The surface this binder covers, on a YbjQ family protein from Streptomyces, is made mainly of one face of a helix and the N-terminal loop beside it, with smaller parts from neighbouring loops and a strand. The binder is a nanobody of 122 residues, numbered sequentially along its chain.

Target sequence: MAIDLPYPVNVVTVDIPRREDPVAHSWTVWGDPVRGADAALSSLSVRAAGLGAQEVIGVRLLVLPMALMAYGTAIRYA

Starting nanobody: EVQLQASGGGFVQPGGSLRLSCAASGSISDFYYMGWFRQAPGKEREFVSAISTSDPTISYYADSVKGRFTISRDNSKNTVYLQMNSLRAEDTATYYCAPIGLRSGSGRYDYWGQGTQVTVSS

Here is the predicted structure of the unmutated complex.
Amino acid sequence: MAIDLPYPVNVVTVDIPRREDPVAHSWTVWGDPVRGADAALSSLSVRAAGLGAQEVIGVRLLVLPMALMAYGTAIRYA
Amino acid sequence: EVQLQASGGGFVQPGGSLRLSCAASGSISDFYYMGWFRQAPGKEREFVSAISTSDPTISYYADSVKGRFTISRDNSKNTVYLQMNSLRAEDTATYYCAPIGLRSGSGRYDYWGQGTQVTVSS
């Protein structure tokens, strides 16, 4: 049995859209400032899904005094 | 290890309401969110809503359901709810609940379980 956690939207560090479909929209998205990298990535994924994204590319972590915040480019395909 | 069971689906007229339940057989504290997903025949599974396991006032919704659906959870029970109001034909799908985001290394799980069917038709 593989661990296959369902993330609503893939969040990846590569800067290239991962589907062959044309990109309909792209925009900057960020998650909540939280403790822990996994929490930051999860927050970004859920926030992006709520905004209609199908994936988030170019994901990076911003270090804040007591938190991490993930951000990236949200993609919605045609 | 966590096992999830969605229930509460059914047949409803457009404009009607349903309340789905997701019972967890274990601690959900290993995950950052609990979420609802849906899949209509011939379509990819899509995100519907999520709620934080640590702060139930933090929730997210897909644009298509905002203002109509409300996610909530019972802190004393490992149960997450999805109140669906103003239902439309395009909401017809099998609805699944699943955890989102692992806090730490955990065992292996079957997260998708069996879904619950929601059919919105005249």

Every structure here is a prediction, and every statement about binding is inferred from those predictions, with nothing measured. The starting design, which has no reliable placement on the target, is the running best to begin with.

What happens with F31L and Y32R in the binder's CDR1 and D110N in CDR3? The candidate scores below the running best. Two aromatic rings go and the net charge becomes more positive, but neither design docks convincingly, so there are no contacts to explain the drop.

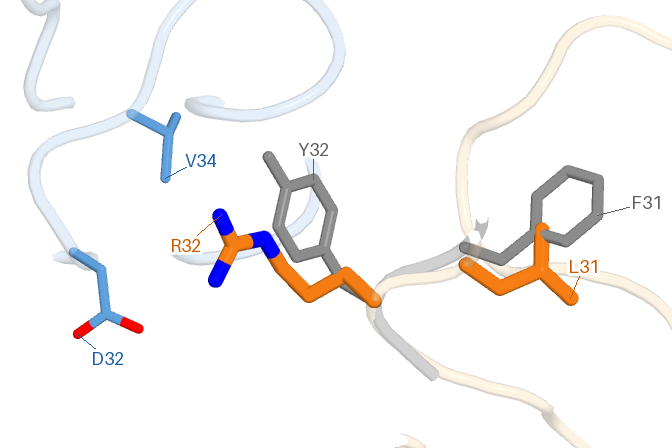
Y32R and F31L near target Asp32 and Val34, with the old binder laid onto the new pose, old side chains in gray, new ones in orange and target residues in blue. Here and below, any dashes link polar atoms that lie close in one sampled model; the text counts only contacts that most of the models share.

How does a candidate with Y32S in CDR1 and A98Q and S106G in CDR3 fare? It also scores below the starting design. It loses a ring, gains a longer polar side chain at the base of CDR3 and adds a flexible glycine, and its position on the target remains uncertain.

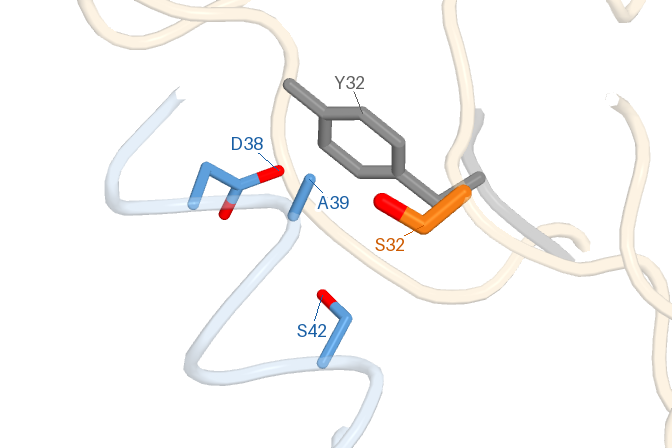
Y32S beside target Asp38, Ala39 and Ser42.

What comes of A98S, R103G and R108E, all in CDR3? This candidate scores about level with the running best and is not kept. Removing two arginines and adding a glutamate makes the loop much more negative, yet no dependable binding mode appears.

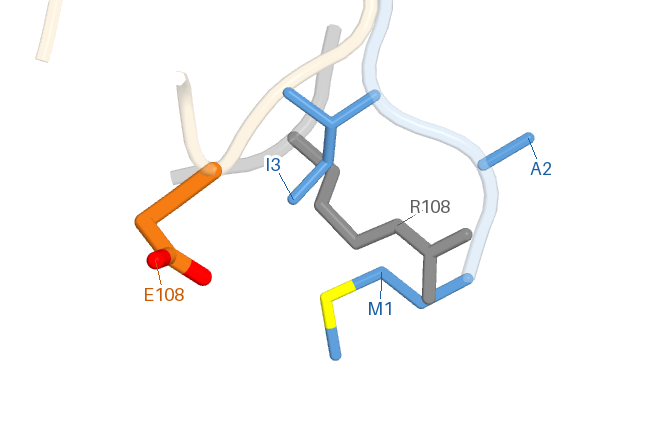
R108E near target Met1, Ala2 and Ile3.

What about Y32F and Y33F in CDR1, with L102Q in CDR3? The result scores below the running best. The tyrosines lose their hydroxyls and a hydrophobic loop residue turns polar, but with the placement still unresolved, none of these can be blamed.

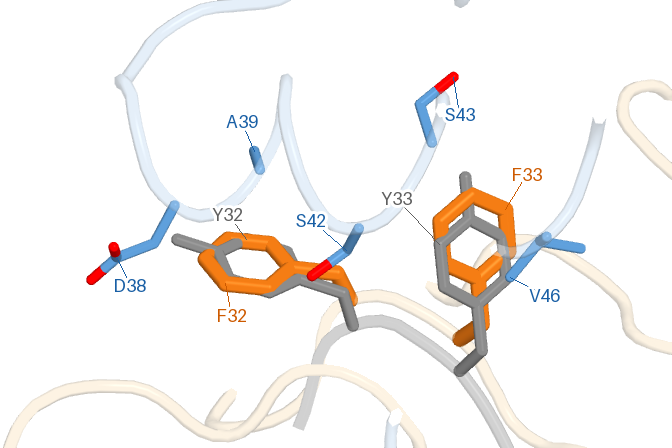
Y32F and Y33F with target Asp38, Ala39, Ser42, Ser43 and Val46.

How does CDR3 take G101W, R108W and Y111L? The candidate scores below the starting design. Tryptophans offer broad surfaces for burial, but in this combination they yield no trustworthy interface.

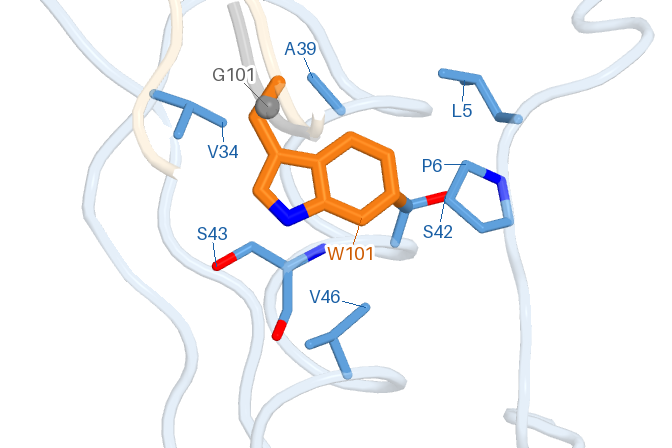
G101W with the old binder laid onto the new pose, among target residues including Leu5, Pro6, Ser42 and Val46.

What follows from P99R, R108I and Y109W in the same loop? Again the candidate scores below the running best. It gives up a backbone-restraining proline and adds hydrophobic bulk, and the prediction still cannot settle where it sits.

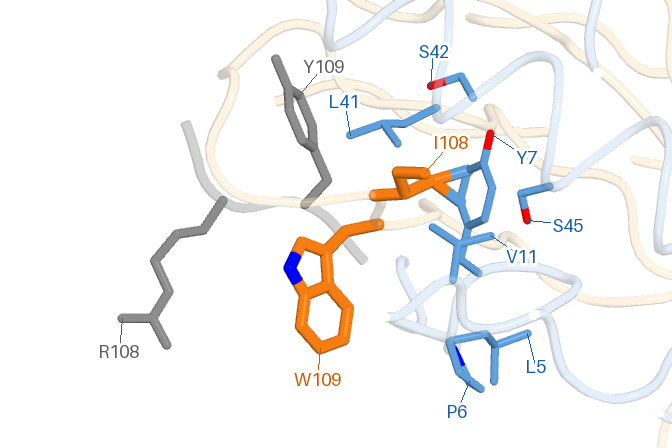
R108I and Y109W with the old binder laid onto the new pose, near target residues including Leu5, Pro6, Tyr7 and Leu41.

Where do L102Y, R108I and Y111F in CDR3 leave the design? It scores below the starting nanobody, which remains the running best. This more aromatic, less charged loop has no credible docked position either, so the reason is unclear.

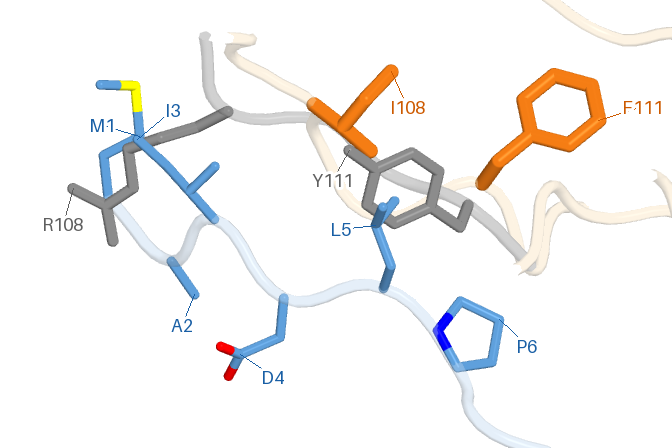
R108I and Y111F beside the target's N-terminal stretch, Met1 to Pro6.

What is the effect of T57S in CDR2 with G101T and R103A in CDR3? The candidate scores far above the running best and replaces it. A well-defined interface now appears. Binder Thr101 lies against target Pro6, makes a backbone-to-backbone hydrogen bond with it, and also hydrogen-bonds to target Asp38. Binder Ala103 rests on Asp38 and bonds to it through its backbone, while Ser57 has no consistent contact.

Threonine is more constrained than glycine and offers both a methyl group and a hydroxyl, which suits a spot between a proline and an aspartate. Alanine may let the backbone approach Asp38 more closely than arginine does. The CDR3 pair is thus the likely source of the gain, though the three substitutions arrive together.

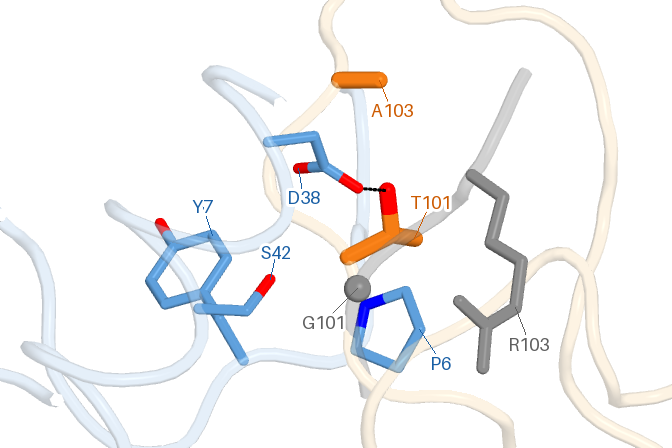
G101T and R103A with target Pro6, Tyr7, Asp38 and Ser42.

How does the design respond to Y33L in CDR1 with A98F and T101K in CDR3? It scores far below the running best, and the defined binding mode disappears. In the running best, binder Tyr33 hydrogen-bonds to target Asp32 and lies over Ser42, Ser43 and Val46, while binder Ala98 and Thr101 both touch target Pro6. Leucine lacks the hydroxyl, and phenylalanine and lysine may be too large for their places. Any of these could be responsible.

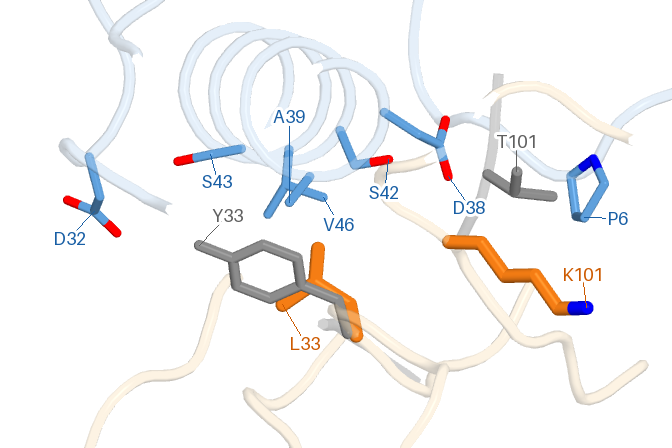
Y33L and T101K laid onto the earlier design's pose, near target residues including Pro6, Asp32, Asp38 and Val46.

What does A98G do alone, at the base of CDR3? The candidate scores far below the running best. Binder Ala98 sits against target Pro6, and without its methyl group the nanobody no longer docks reliably. The cost may come from lost packing, from glycine loosening the loop, or from both.

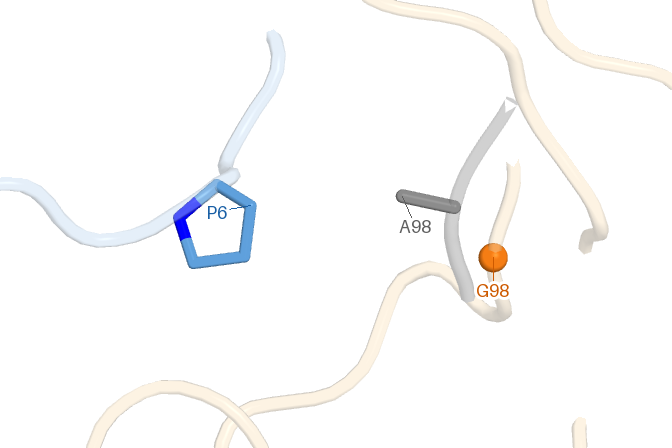
A98G beside target Pro6.

What results from Y32I in CDR1, A50V in CDR2 and P99H in CDR3? This candidate scores far below the running best, with no dependable placement. Binder Tyr32 otherwise covers target Val34 and Ala39 and hydrogen-bonds to the backbone of Arg35, a bond isoleucine's side chain cannot make. Binder Ala50 meets target Val46, where valine might crowd. Binder Pro99 only grazes target Pro6 but may shape the loop. The three effects cannot be separated.

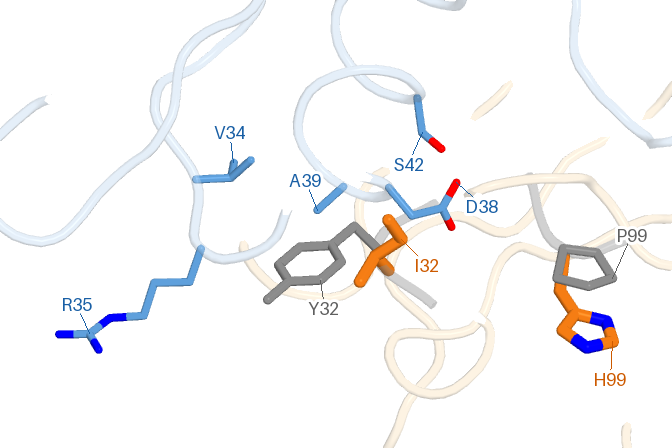
Y32I and P99H laid onto the earlier design's pose, near target Val34, Arg35, Asp38, Ala39 and Ser42.

How do S54D in CDR2 and G107A and R108K in CDR3 work out? The candidate scores above the running best, and all three substitutions are carried forward. Their own contacts explain little. Binder position 54 stays clear of the target, Ala107 just brushes target Ile3 and Leu5, and Lys108 gives up the arginine's faint touch on target Met1. Elsewhere, binder Tyr32 gains a hydrogen bond to target Asp32 and packing against Asp32 and Ser43. The benefit may be indirect, perhaps from a stiffer CDR3 or a small change in seating.

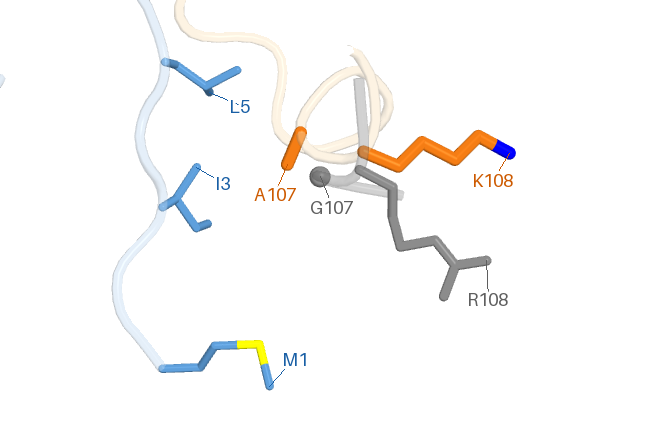
R108K and G107A near target Met1, Ile3 and Leu5.

What happens when T101Y is the only substitution? The candidate scores far below the running best. The binding mode, with CDR3 residue Thr101 bridging target Pro6 and Asp38, can no longer be trusted. Tyrosine also has a hydroxyl, but carries it at the end of a large ring, so size and reach probably matter here as much as the ability to hydrogen-bond.

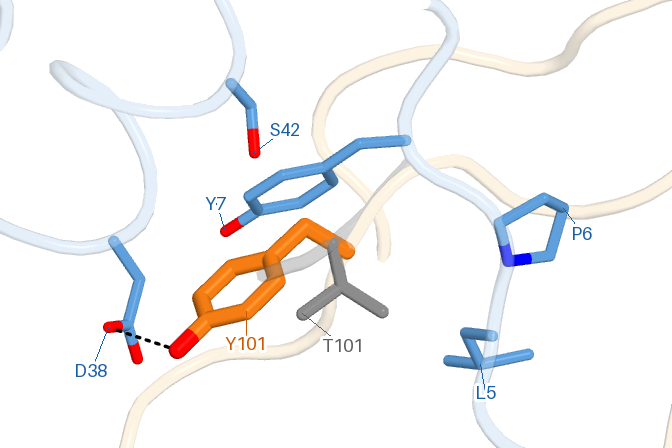
T101Y among target Leu5, Pro6, Tyr7, Asp38 and Ser42.

And S106G alone, farther along CDR3? It scores about the same as the running best, which stays in place. Binder Ser106 only skims target Leu5, and glycine makes no lasting contact. Binder Tyr32 also loses its hold on target Asp32, and binder Tyr60 its hydrogen bond to target Arg47, which suggests that these interactions are not essential.

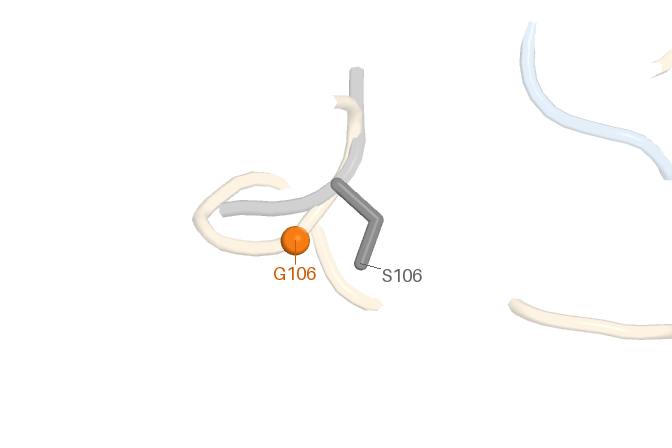
S106G, with no target residue close enough to be drawn.

What do T101L, A103Y and Y111L in CDR3 produce? The candidate scores far below the running best, although it still docks. Binder Leu101 keeps the backbone bond to target Pro6 and packs against Leu5 and Pro6, but the hydrogen bond to Asp38 is gone. Binder Tyr103 loses alanine's backbone bond to Asp38 and only grazes the target, and Leu111 keeps Pro6 but no longer reaches Leu5.

Binder Tyr32 also leaves target Asp32 and Ser43. New contacts from binder Tyr33 to target Ser43 and from binder Leu102 to target Ser45 do not compensate. The weakened hold on Asp38 is a plausible cause, though no substitution is isolated.

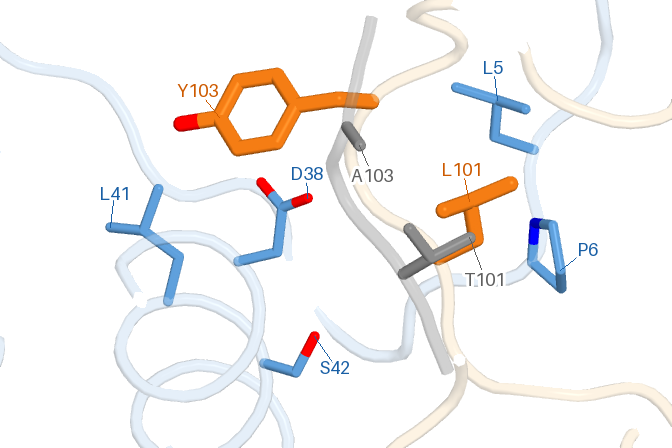
T101L and A103Y with target Leu5, Pro6, Asp38, Leu41 and Ser42.

How do Y32N and Y33N in CDR1 fare with L102Y in CDR3? Together they score far below the running best, and the placement becomes uncertain. The binder's two tyrosines spread over target Val34, Ala39, Ser42, Ser43 and Val46 and both bond to Asp32, a span that short asparagines are unlikely to cover. Binder Leu102 nestles against target Tyr7, Leu41 and Ser42, with its backbone bonded to Asp38, and a tyrosine may not fit there.

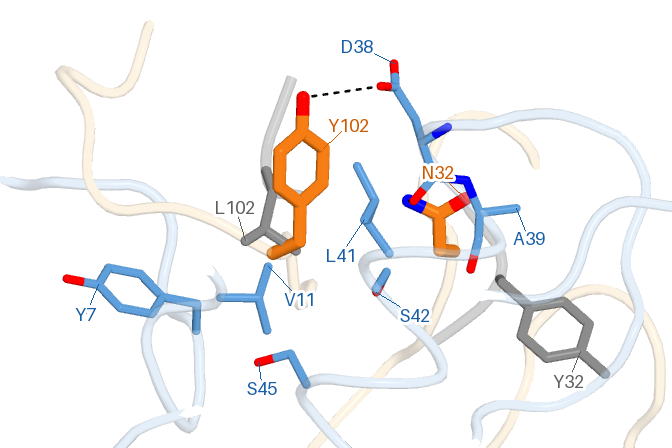
L102Y and Y32N near target residues including Tyr7, Asp38, Ala39, Leu41 and Ser42.

What is the outcome of S57T in CDR2 with T101G and A103R in CDR3? The candidate scores far below the running best. These substitutions restore the starting residues, and the defined interface vanishes even with binder Asp54, Ala107 and Lys108 present. Since Ser57 has no regular contact, the loss probably lies with the CDR3 pair that holds target Pro6 and Asp38. Arginine's positive charge does not make up for it, despite the nearby aspartate.

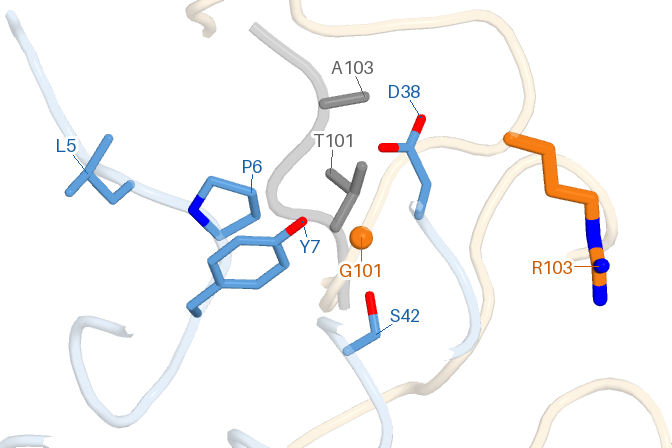
T101G and A103R with target Leu5, Pro6, Tyr7, Asp38 and Ser42.

What comes of Y33H in CDR1 with A98L and I100L in CDR3? This design scores far below the running best, and it sits differently on the target. Binder Ile100 spans target Pro8, Ser42 and Val46 and bonds to Ser42 through its backbone, whereas Leu100 turns to Pro6 and Tyr7, bonding to the latter. Binder His33 keeps target Ser42 and Val46 but bonds to Tyr7 in place of Asp32, and Leu98 still touches Pro6.

Binder Tyr32 slides from target Asp32 and Val34 to Asp38 and Ser42, and framework Phe37 gains target Pro8. The new arrangement appears to fit less well, though which substitution drives the shift is unknown.

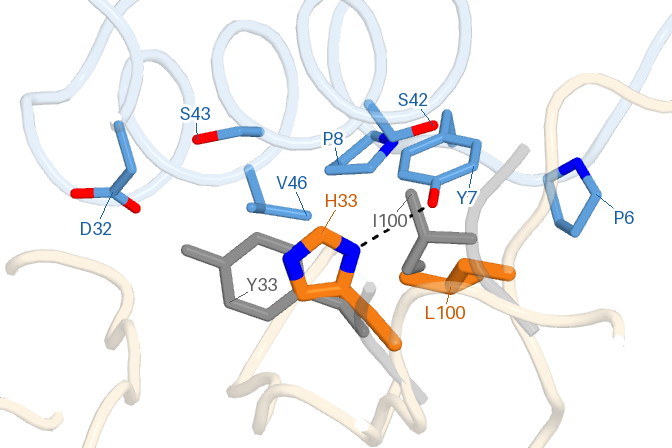
I100L and Y33H among target residues including Pro6, Tyr7, Pro8, Asp32, Ser42 and Val46.

What does S52N do alone in CDR2? The candidate scores above the running best and takes its place. Neither serine nor asparagine makes steady contact with the target. Elsewhere, framework Asp63 gains a salt bridge to target Arg76, while binder Tyr33 loses its bond to target Asp32 and its packing on Ser42. Asparagine may adjust how the nanobody sits, but the contacts do not show how.

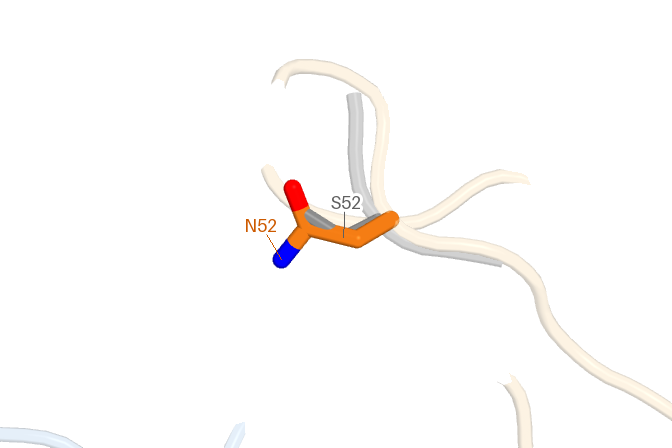
S52N, with no target residue near enough to be drawn.

That candidate is the overall best. It carries S52N, S54D, T57S, G101T, R103A, G107A and R108K, scores far above the starting design and has a confidently predicted interface.

Final nanobody: EVQLQASGGGFVQPGGSLRLSCAASGSISDFYYMGWFRQAPGKEREFVSAINTDDPSISYYADSVKGRFTISRDNSKNTVYLQMNSLRAEDTATYYCAPITLASGSAKYDYWGQGTQVTVSS

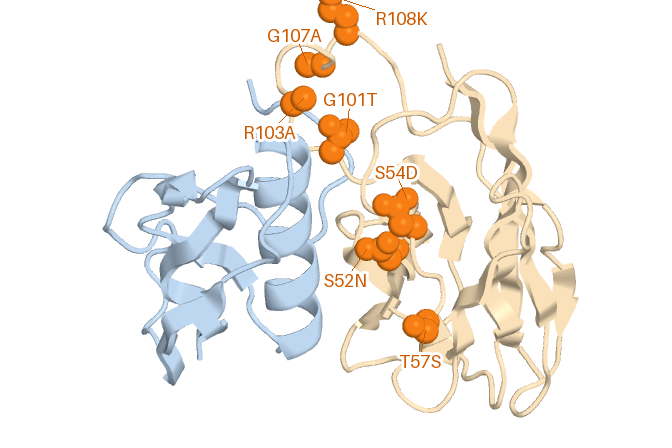
The whole final complex, with the target in pale blue, the binder in pale orange and side chains that differ from the start as orange spheres.

Against this target, the predictions favor a CDR3 that joins the N-terminal loop to the helix, holding Pro6 on one side and Asp38 on the other. That calls for a small side chain with a hydroxyl at binder position 101, as in threonine, and alanine at 98 and probably at 103. Aliphatic Ile100 and Leu102 cover target Tyr7, Pro8, Leu41, Ser42 and Val46, and their backbones add hydrogen bonds to the helix.

Around this core, the favored design uses aromatic side chains. Binder Tyr32 and Tyr33 lie along the helix side, while Phe37, Phe47, Tyr111 and Trp112 line the target's loop from Asp4 to Pro8. Binder Ala50 and Tyr60 meet target Val46, and Lys66 bonds to the backbone of target Gly50. At the edges, binder Arg45 and Asp63 pair with target Asp4 and Arg76. Several of these positions are never varied, so their importance rests on contacts alone.

The predictions disfavor glycine at binder position 98 and tyrosine at 101 most clearly. With less certainty, since these changes come in groups, they also disfavor enlarging residues 98 and 103, putting glycine or other long side chains at 101, and replacing the CDR1 tyrosines. Positions that make little or no contact, such as 52, can still improve predicted binding when this core is left intact.